Student: Which surface of the target does the binder cover?

Tutor: The target is SaeR, a response regulator from Bacillota. The binder, a helical minibinder of 65 residues, covers a helix near the start of SaeR's chain and the neighboring loops, a patch with both hydrophobic and charged side chains.

Student: Here is the target: MTVILIIEDDTAIHALLKETLELHHFETLSAYSGTEGSLLFEQNKIDLVLLDLMLPGINGEEFLKNIRAVSSVPIIVLSAKNDQASKLDLLTNGADDYMTKPFDINELLARINIQLRHTVQTPAADNKKIHYKNINVNLDTREVVIDKETVHLTGREYAILLLLLDQPQKVFSRANLYESVWNEPFFDSDKTVNMHISNLRSKINSASHNYIKTVWGVGFKFD

And the starting binder: SEEARRLVAEMTRLRQMMLQIAFELQEFRNDPELGRANPRRIAELRREFARLRAQYLAVKRKYDQ

Here is the predicted structure of the unmutated complex.
Amino acid sequence: MTVILIIEDDTAIHALLKETLELHHFETLSAYSGTEGSLLFEQNKIDLVLLDLMLPGINGEEFLKNIRAVSSVPIIVLSAKNDQASKLDLLTNGADDYMTKPFDINELLARINIQLRHTVQTPAADNKKIHYKNINVNLDTREVVIDKETVHLTGREYAILLLLLDQPQKVFSRANLYESVWNEPFFDSDKTVNMHISNLRSKINSASHNYIKTVWGVGFKFD
Amino acid sequence: SEEARRLVAEMTRLRQMMLQIAFELQEFRNDPELGRANPRRIAELRREFARLRAQYLAVKRKYDQ
Repeated sequence: MTVILIIEDDTAIHALLKETLELHHFETLSAYSGTEGSLLFEQNKIDLVLLDLMLPGINGEEFLKNIRAVSSVPIIVLSAKNDQASKLDLLTNGADDYMTKPFDINELLARINIQLRHTVQTPAADNKKIHYKNINVNLDTREVVIDKETVHLTGREYAILLLLLDQPQKVFSRANLYESVWNEPFFDSDKTVNMHISNLRSKINSASHNYIKTVWGVGFKFD
Repeated sequence: SEEARRLVAEMTRLRQMMLQIAFELQEFRNDPELGRANPRRIAELRREFARLRAQYLAVKRKYDQ
């Protein structure tokens, strides 16, 4: 079970974040100050941290610096809409991503899933590379090479490619593909899936390979 | 199921609306002079938040069933 540490002193915002994450099958730990956040981080295995900068006790920037000194855990910073210099400092000092309030819940969920996917794929030395016909993927760098040419994929296109490469003969319905990649329930998202598949197809197809096949009435497979 | 998807979508919509209100209330809390200048707006936001929360809890009860 993926554990997200929420460090946010505003109780209404905190409760809304916690309820959203738990509805989406994350386990949460709650900290309402930097001191409490440090304690929970030390005492628990944490897979991702949501950090508000405006905290009583240890300020958010100090917490970020302290955690990064001992851990590579994904940290997404939640900040007020202002100082651009502060934004650059946070990313330079080790934040993995950053969101300005007010933010969209679905965008937050998307950024969390991107960060968690990177972390899960890194530790296994034996699983650092994928080779499939003329496609080569370096999981550490996220570099995709097809016939010696680097191909630039968006985060969603990359995630779809990895899903399909993991099970090449499996037919994924649009719902299965969406829920596997976006990690949320499928509804009214056929257009989104079709767009990402079309974009990915245009980037990975070659004269000799048509990798993503449409199975009419069912979905898509990787051939 | 289709019904479960509809309930999740409604809960997500209600949480987004409540989150927007919570951010506005936080702005008043972080700027006491602004907050003191806008007592009617704060009261309106608190009432709207409570109403939305009641709606959310009703939808959540259906979903949890």

How are edits judged?

Tutor: Each trial edits the running best, and only an improvement is carried forward. All structures and binding effects here come from computation, not measurement.

Student: Take arginine in place of the binder's Ala9. Is the prediction better, worse or a tie?

Tutor: A tie. Neither side chain at this first-helix position keeps steady contact with the target. The binder's Gln16 picks up packing against the target's Asp104, without apparent benefit.

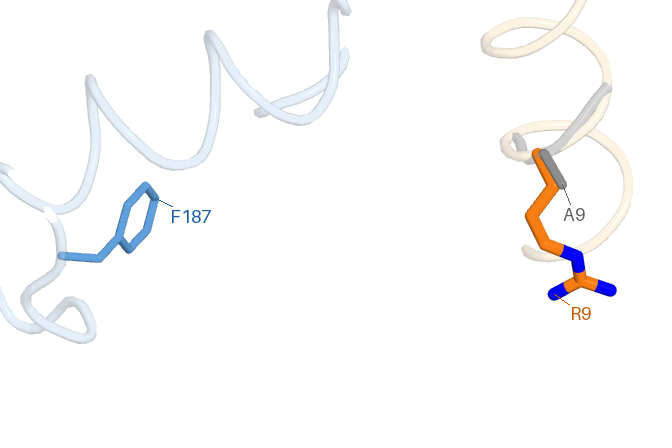
Arginine in place of Ala9, shown with the target's Phe187; the old side chain is gray, the new one orange and target residues blue. In every panel, a dashed line is a polar contact in that particular model; the text goes by what most predictions agree on, which may be fewer bonds.

Student: Does isoleucine in place of Phe23 improve predicted binding, or is it a liability?

Tutor: Neither; it's neutral. Phenylalanine, on the first helix, lies against the target's Ile13, Lys101, Pro102 and Phe103. Isoleucine loses Phe103 but keeps the rest, while the binder's Gln26 gains contacts with the target's Glu8 and Asp10. The aromatic ring seems dispensable.

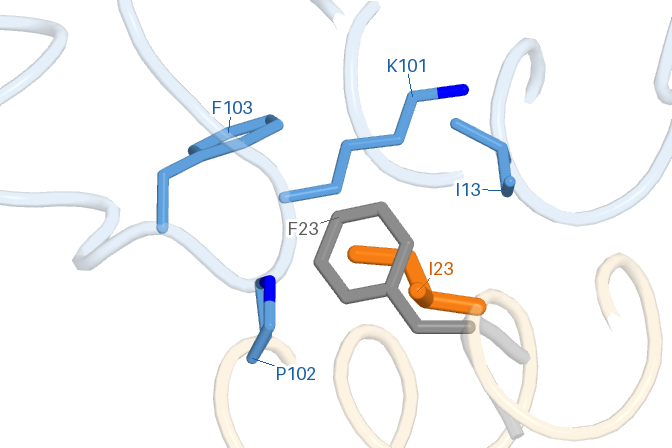
Isoleucine in place of Phe23, with the target's Ile13, Lys101, Pro102 and Phe103.

Student: With phenylalanine in place of Met18, do we expect a poorer binder than the running best?

Tutor: Yes, a far poorer one. Methionine reaches from the first helix to the target's Leu16. With phenylalanine, the complex can't be modelled reliably, so there are no new contacts to inspect. Perhaps a rigid ring won't fit where a flexible chain does.

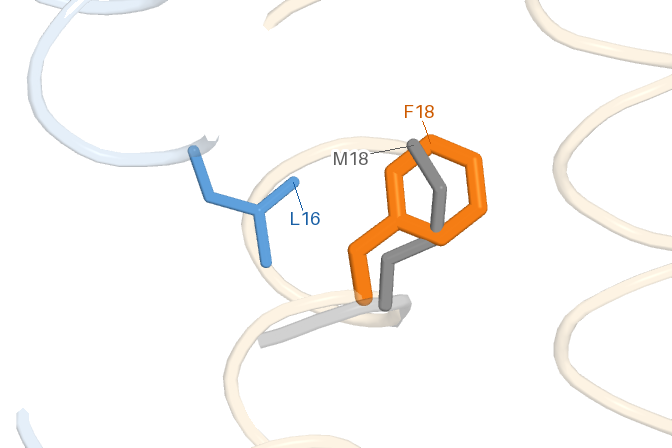
Phenylalanine in place of Met18, with the target's Leu16.

Student: Would I regret ordering isoleucine in place of Val8?

Tutor: Not really; predicted binding is about the same. Both residues, early in the first helix, only graze the target's Leu23, so the extra carbon probably buries little.

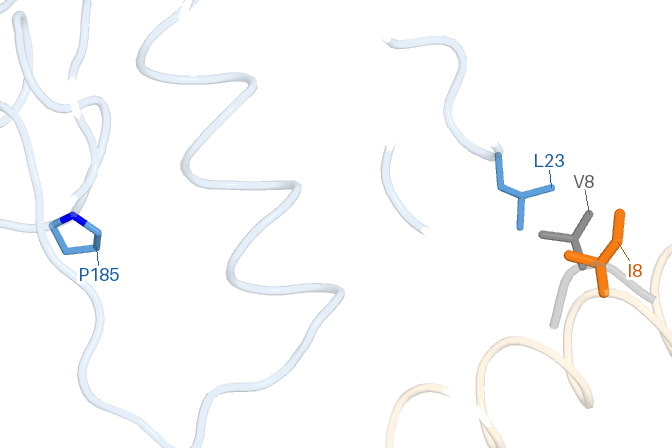
Isoleucine in place of Val8, with the target's Leu23 and Pro185.

Student: Which way does computed binding move with lysine in place of Arg29?

Tutor: Neither way. Arginine, late in the first helix, forms a salt bridge with the target's Asp10, whereas lysine hardly reaches it. That bridge may be worth little. The starting design remains the running best.

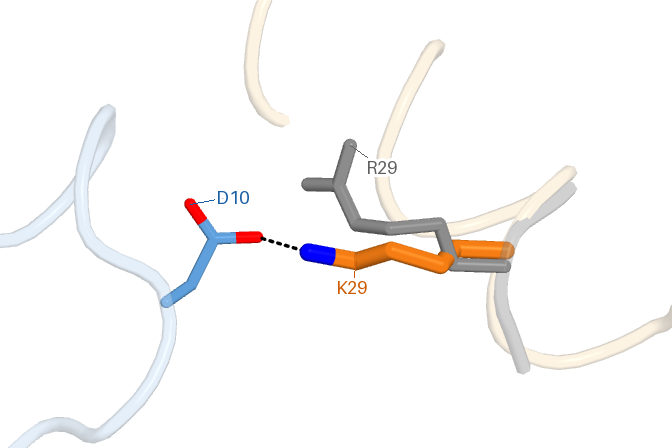
Lysine in place of Arg29, with the target's Asp10.

Student: How would you tag asparagine in place of Gln16: better, worse or tie?

Tutor: Better, by a large predicted margin. Glutamine, on the first helix, rests against the target's Ile105 and hydrogen-bonds to its backbone. Asparagine keeps both interactions and also packs against and hydrogen-bonds to the target's Asp104. Being one carbon shorter, it may hold its amide in a better position for both partners.

Elsewhere, the binder's Arg15 leaves the target's Thr20 for a salt bridge with Glu19, and the binder's Gln26 gains a hydrogen bond to Asp10, so the benefit may be spread out. Asn16 is carried forward.

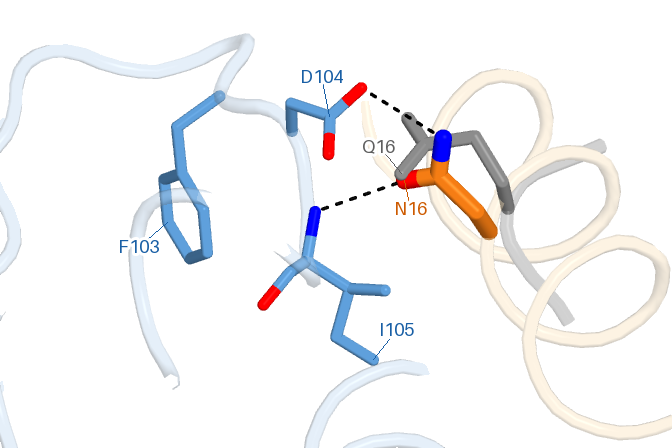
Asparagine in place of Gln16, with the target's Phe103, Asp104 and Ile105.

Student: Is leucine in place of Arg15 a help or a liability?

Tutor: It greatly improves predicted binding. Arginine, on the first helix, touches the target's Leu16 and Glu19 and makes that salt bridge. Leucine gives up the bridge and Leu16, settling against Glu19 and Thr20. Tyr56, on the binder's third helix, now packs against Glu19 and hydrogen-bonds to it, while Asn16 loses its packing against Asp104.

Plausibly, a compact hydrophobic side chain covers the carbon portions of these polar residues without the cost of stripping water from arginine. Leu15 joins Asn16 in the running best.

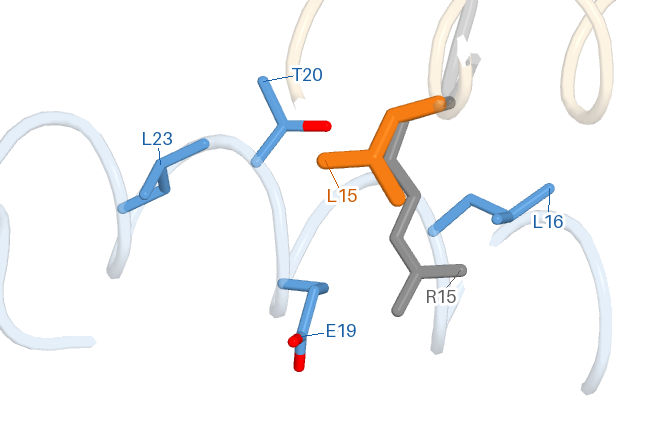
Leucine in place of Arg15, with the target's Leu16, Glu19, Thr20 and Leu23.

Student: Does valine in place of Arg29 make a poorer binder?

Tutor: No, an equivalent one, by prediction. The salt bridge to the target's Asp10 disappears and valine finds no lasting partner, suggesting that even the positive charge is optional.

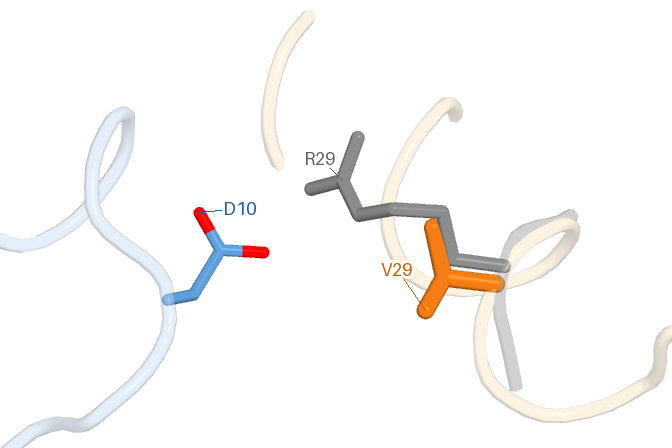
Valine in place of Arg29, with the target's Asp10.

Student: Is lysine in place of Leu19 something I'd regret, binding-wise?

Tutor: Probably; predicted binding gets far worse. Leucine, midway along the first helix, sits among the target's Ile13, Leu16 and Ile105. Lysine keeps only the last two and brings a charge into hydrophobic surroundings, which is the likely problem.

Other contacts shift too. The binder's Asn16 and Thr12 lose hydrogen bonds to the target's Asp104 and His24, respectively, and its Val8 leaves Leu23. New contacts, from the binder's Ala22 to the target's Ala12 and Ile13 and from its Arg29 to Asp9, don't compensate.

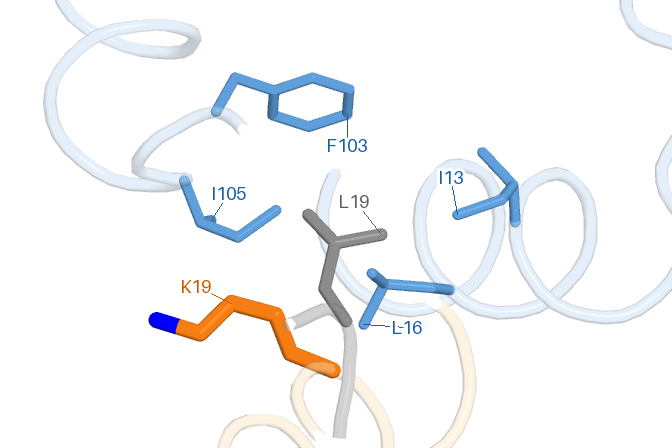
Lysine in place of Leu19, with the target's Ile13, Leu16, Phe103 and Ile105.

Student: In which direction does phenylalanine in place of Arg29 take binding?

Tutor: No change is predicted. The bridge to the target's Asp10 goes, and the ring makes no steady contact. With lysine, valine and phenylalanine all tolerated, this position appears to contribute little.

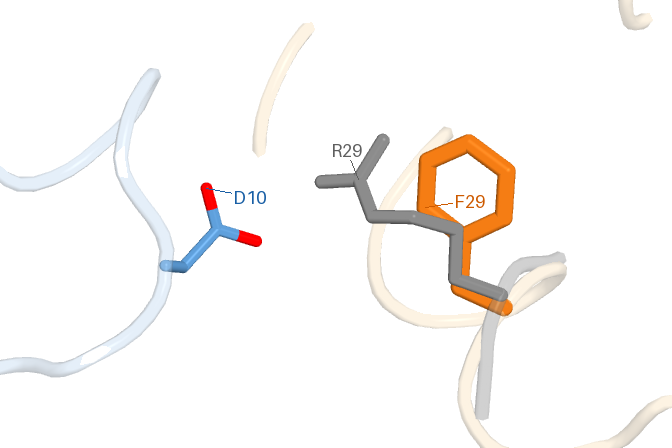
Phenylalanine in place of Arg29, with the target's Asp10.

Student: Better, worse or tie for phenylalanine in place of Tyr56?

Tutor: A computed tie. Removing the hydroxyl removes the hydrogen bond to the target's Glu19, but the ring still lies against that residue. So this bond is unlikely to explain the gain from Leu15.

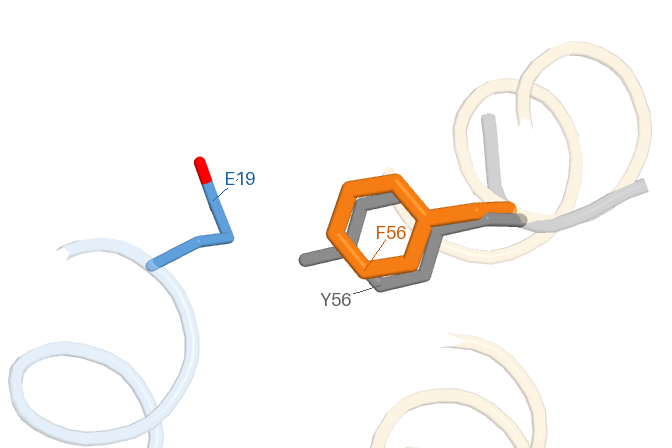
Phenylalanine in place of Tyr56, with the target's Glu19.

Student: Does leucine in place of Asn30 help binding or hurt it?

Tutor: Neither; it's predicted to be neutral. Asparagine, at the far end of the first helix, just brushes the target's Met54. Leucine packs against it, a chemically sensible pairing, and the contacts don't explain why that brings no gain.

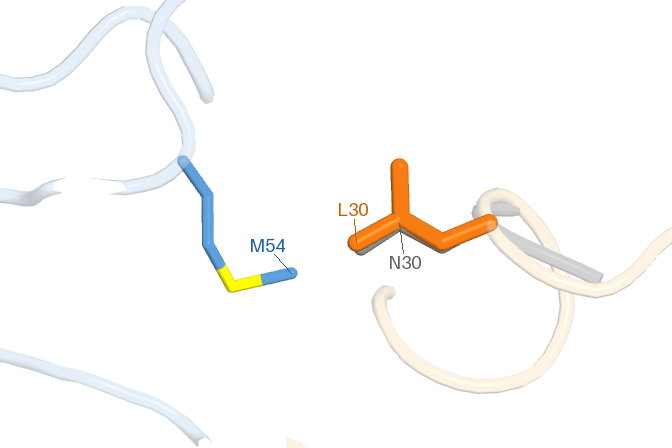
Leucine in place of Asn30, with the target's Met54.

Student: With serine in place of Gln26, is the binder poorer than the running best?

Tutor: No, it's modelled as equivalent. Glutamine, on the first helix, hydrogen-bonds to the target's Asp10 and Lys101 and packs against Asp10 and Ile13. Serine keeps only the bond to Asp10, so the other contacts seem expendable.

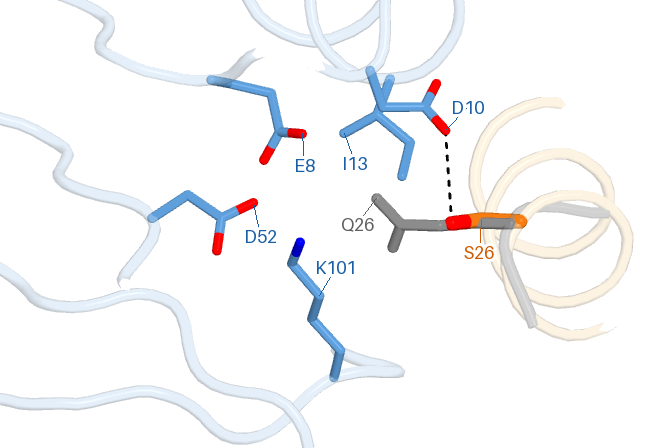
Serine in place of Gln26, with the target's Glu8, Asp10, Ile13, Asp52 and Lys101.

Student: Would I regret glycine in place of Lys60?

Tutor: Not really; expected binding is essentially unchanged. Lysine, on the third helix, only skims the target's Glu19, and glycine has no steady contact. Glycine can destabilize helices, but no penalty shows here.

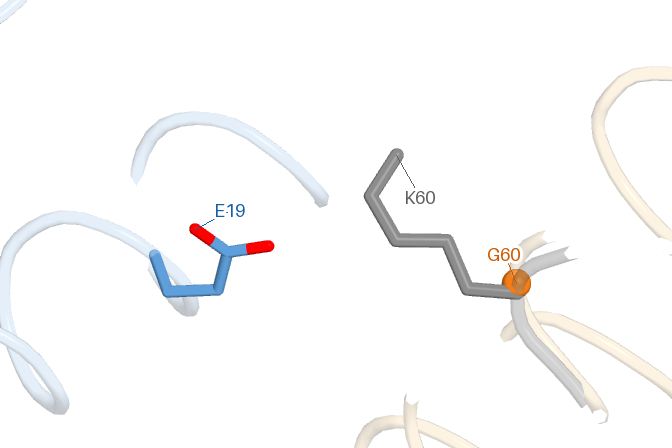
Glycine in place of Lys60, with the target's Glu19.

Student: Does valine in place of Leu19 move binding up or down?

Tutor: Neither, in the prediction. Valine loses the target's Ile13 and keeps Leu16 and Ile105, just as lysine does. Since only lysine does harm, its charge or length is a likelier cause than the missing Ile13 contact.

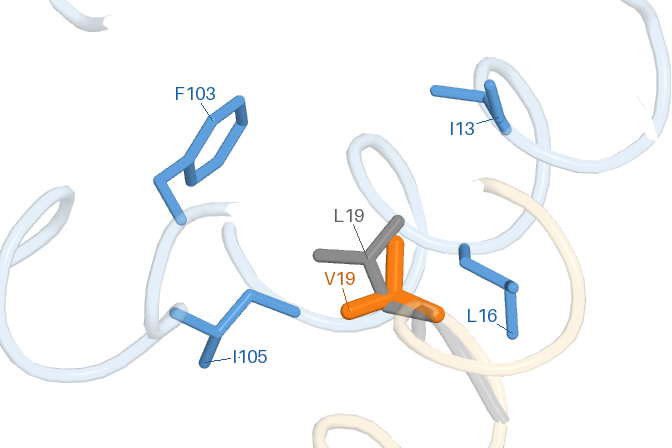
Valine in place of Leu19, with the target's Ile13, Leu16, Phe103 and Ile105.

Student: Which design is best overall?

Tutor: The one with Asn16 and Leu15, whose interface is confidently modelled and whose predicted binding is far better than the starting design's.

Its sequence is: SEEARRLVAEMTRLLNMMLQIAFELQEFRNDPELGRANPRRIAELRREFARLRAQYLAVKRKYDQ

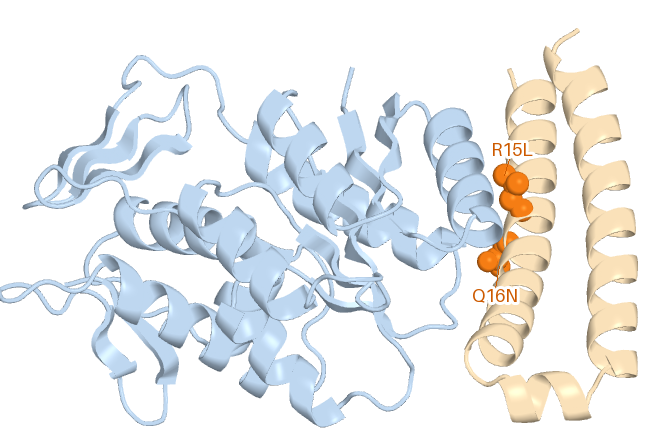
The whole final complex, with the target pale blue, the binder pale orange and the side chains that differ from the start as orange spheres.

Student: So what does this target want from a binder?

Tutor: The predictions favor an interface carried by the middle of the binder's first helix. Position 15 prefers leucine to arginine against the target's Glu19 and Thr20. Position 16 prefers the short amide of asparagine, bonding to the target's Asp104 and Ile105 backbone. Position 18 suits flexible methionine beside the target's Leu16, and position 19 an aliphatic residue, leucine or valine, against Leu16 and Ile105. At 23, either phenylalanine or isoleucine covers the target's Ile13, Lys101 and Pro102.

Binder positions 8, 9, 26, 29, 30, 56 and 60 tolerate the edits tried, and an individual salt bridge or hydrogen bond is often dispensable. What the predictions warn against is a bulky ring at 18 or a charged residue like lysine at 19.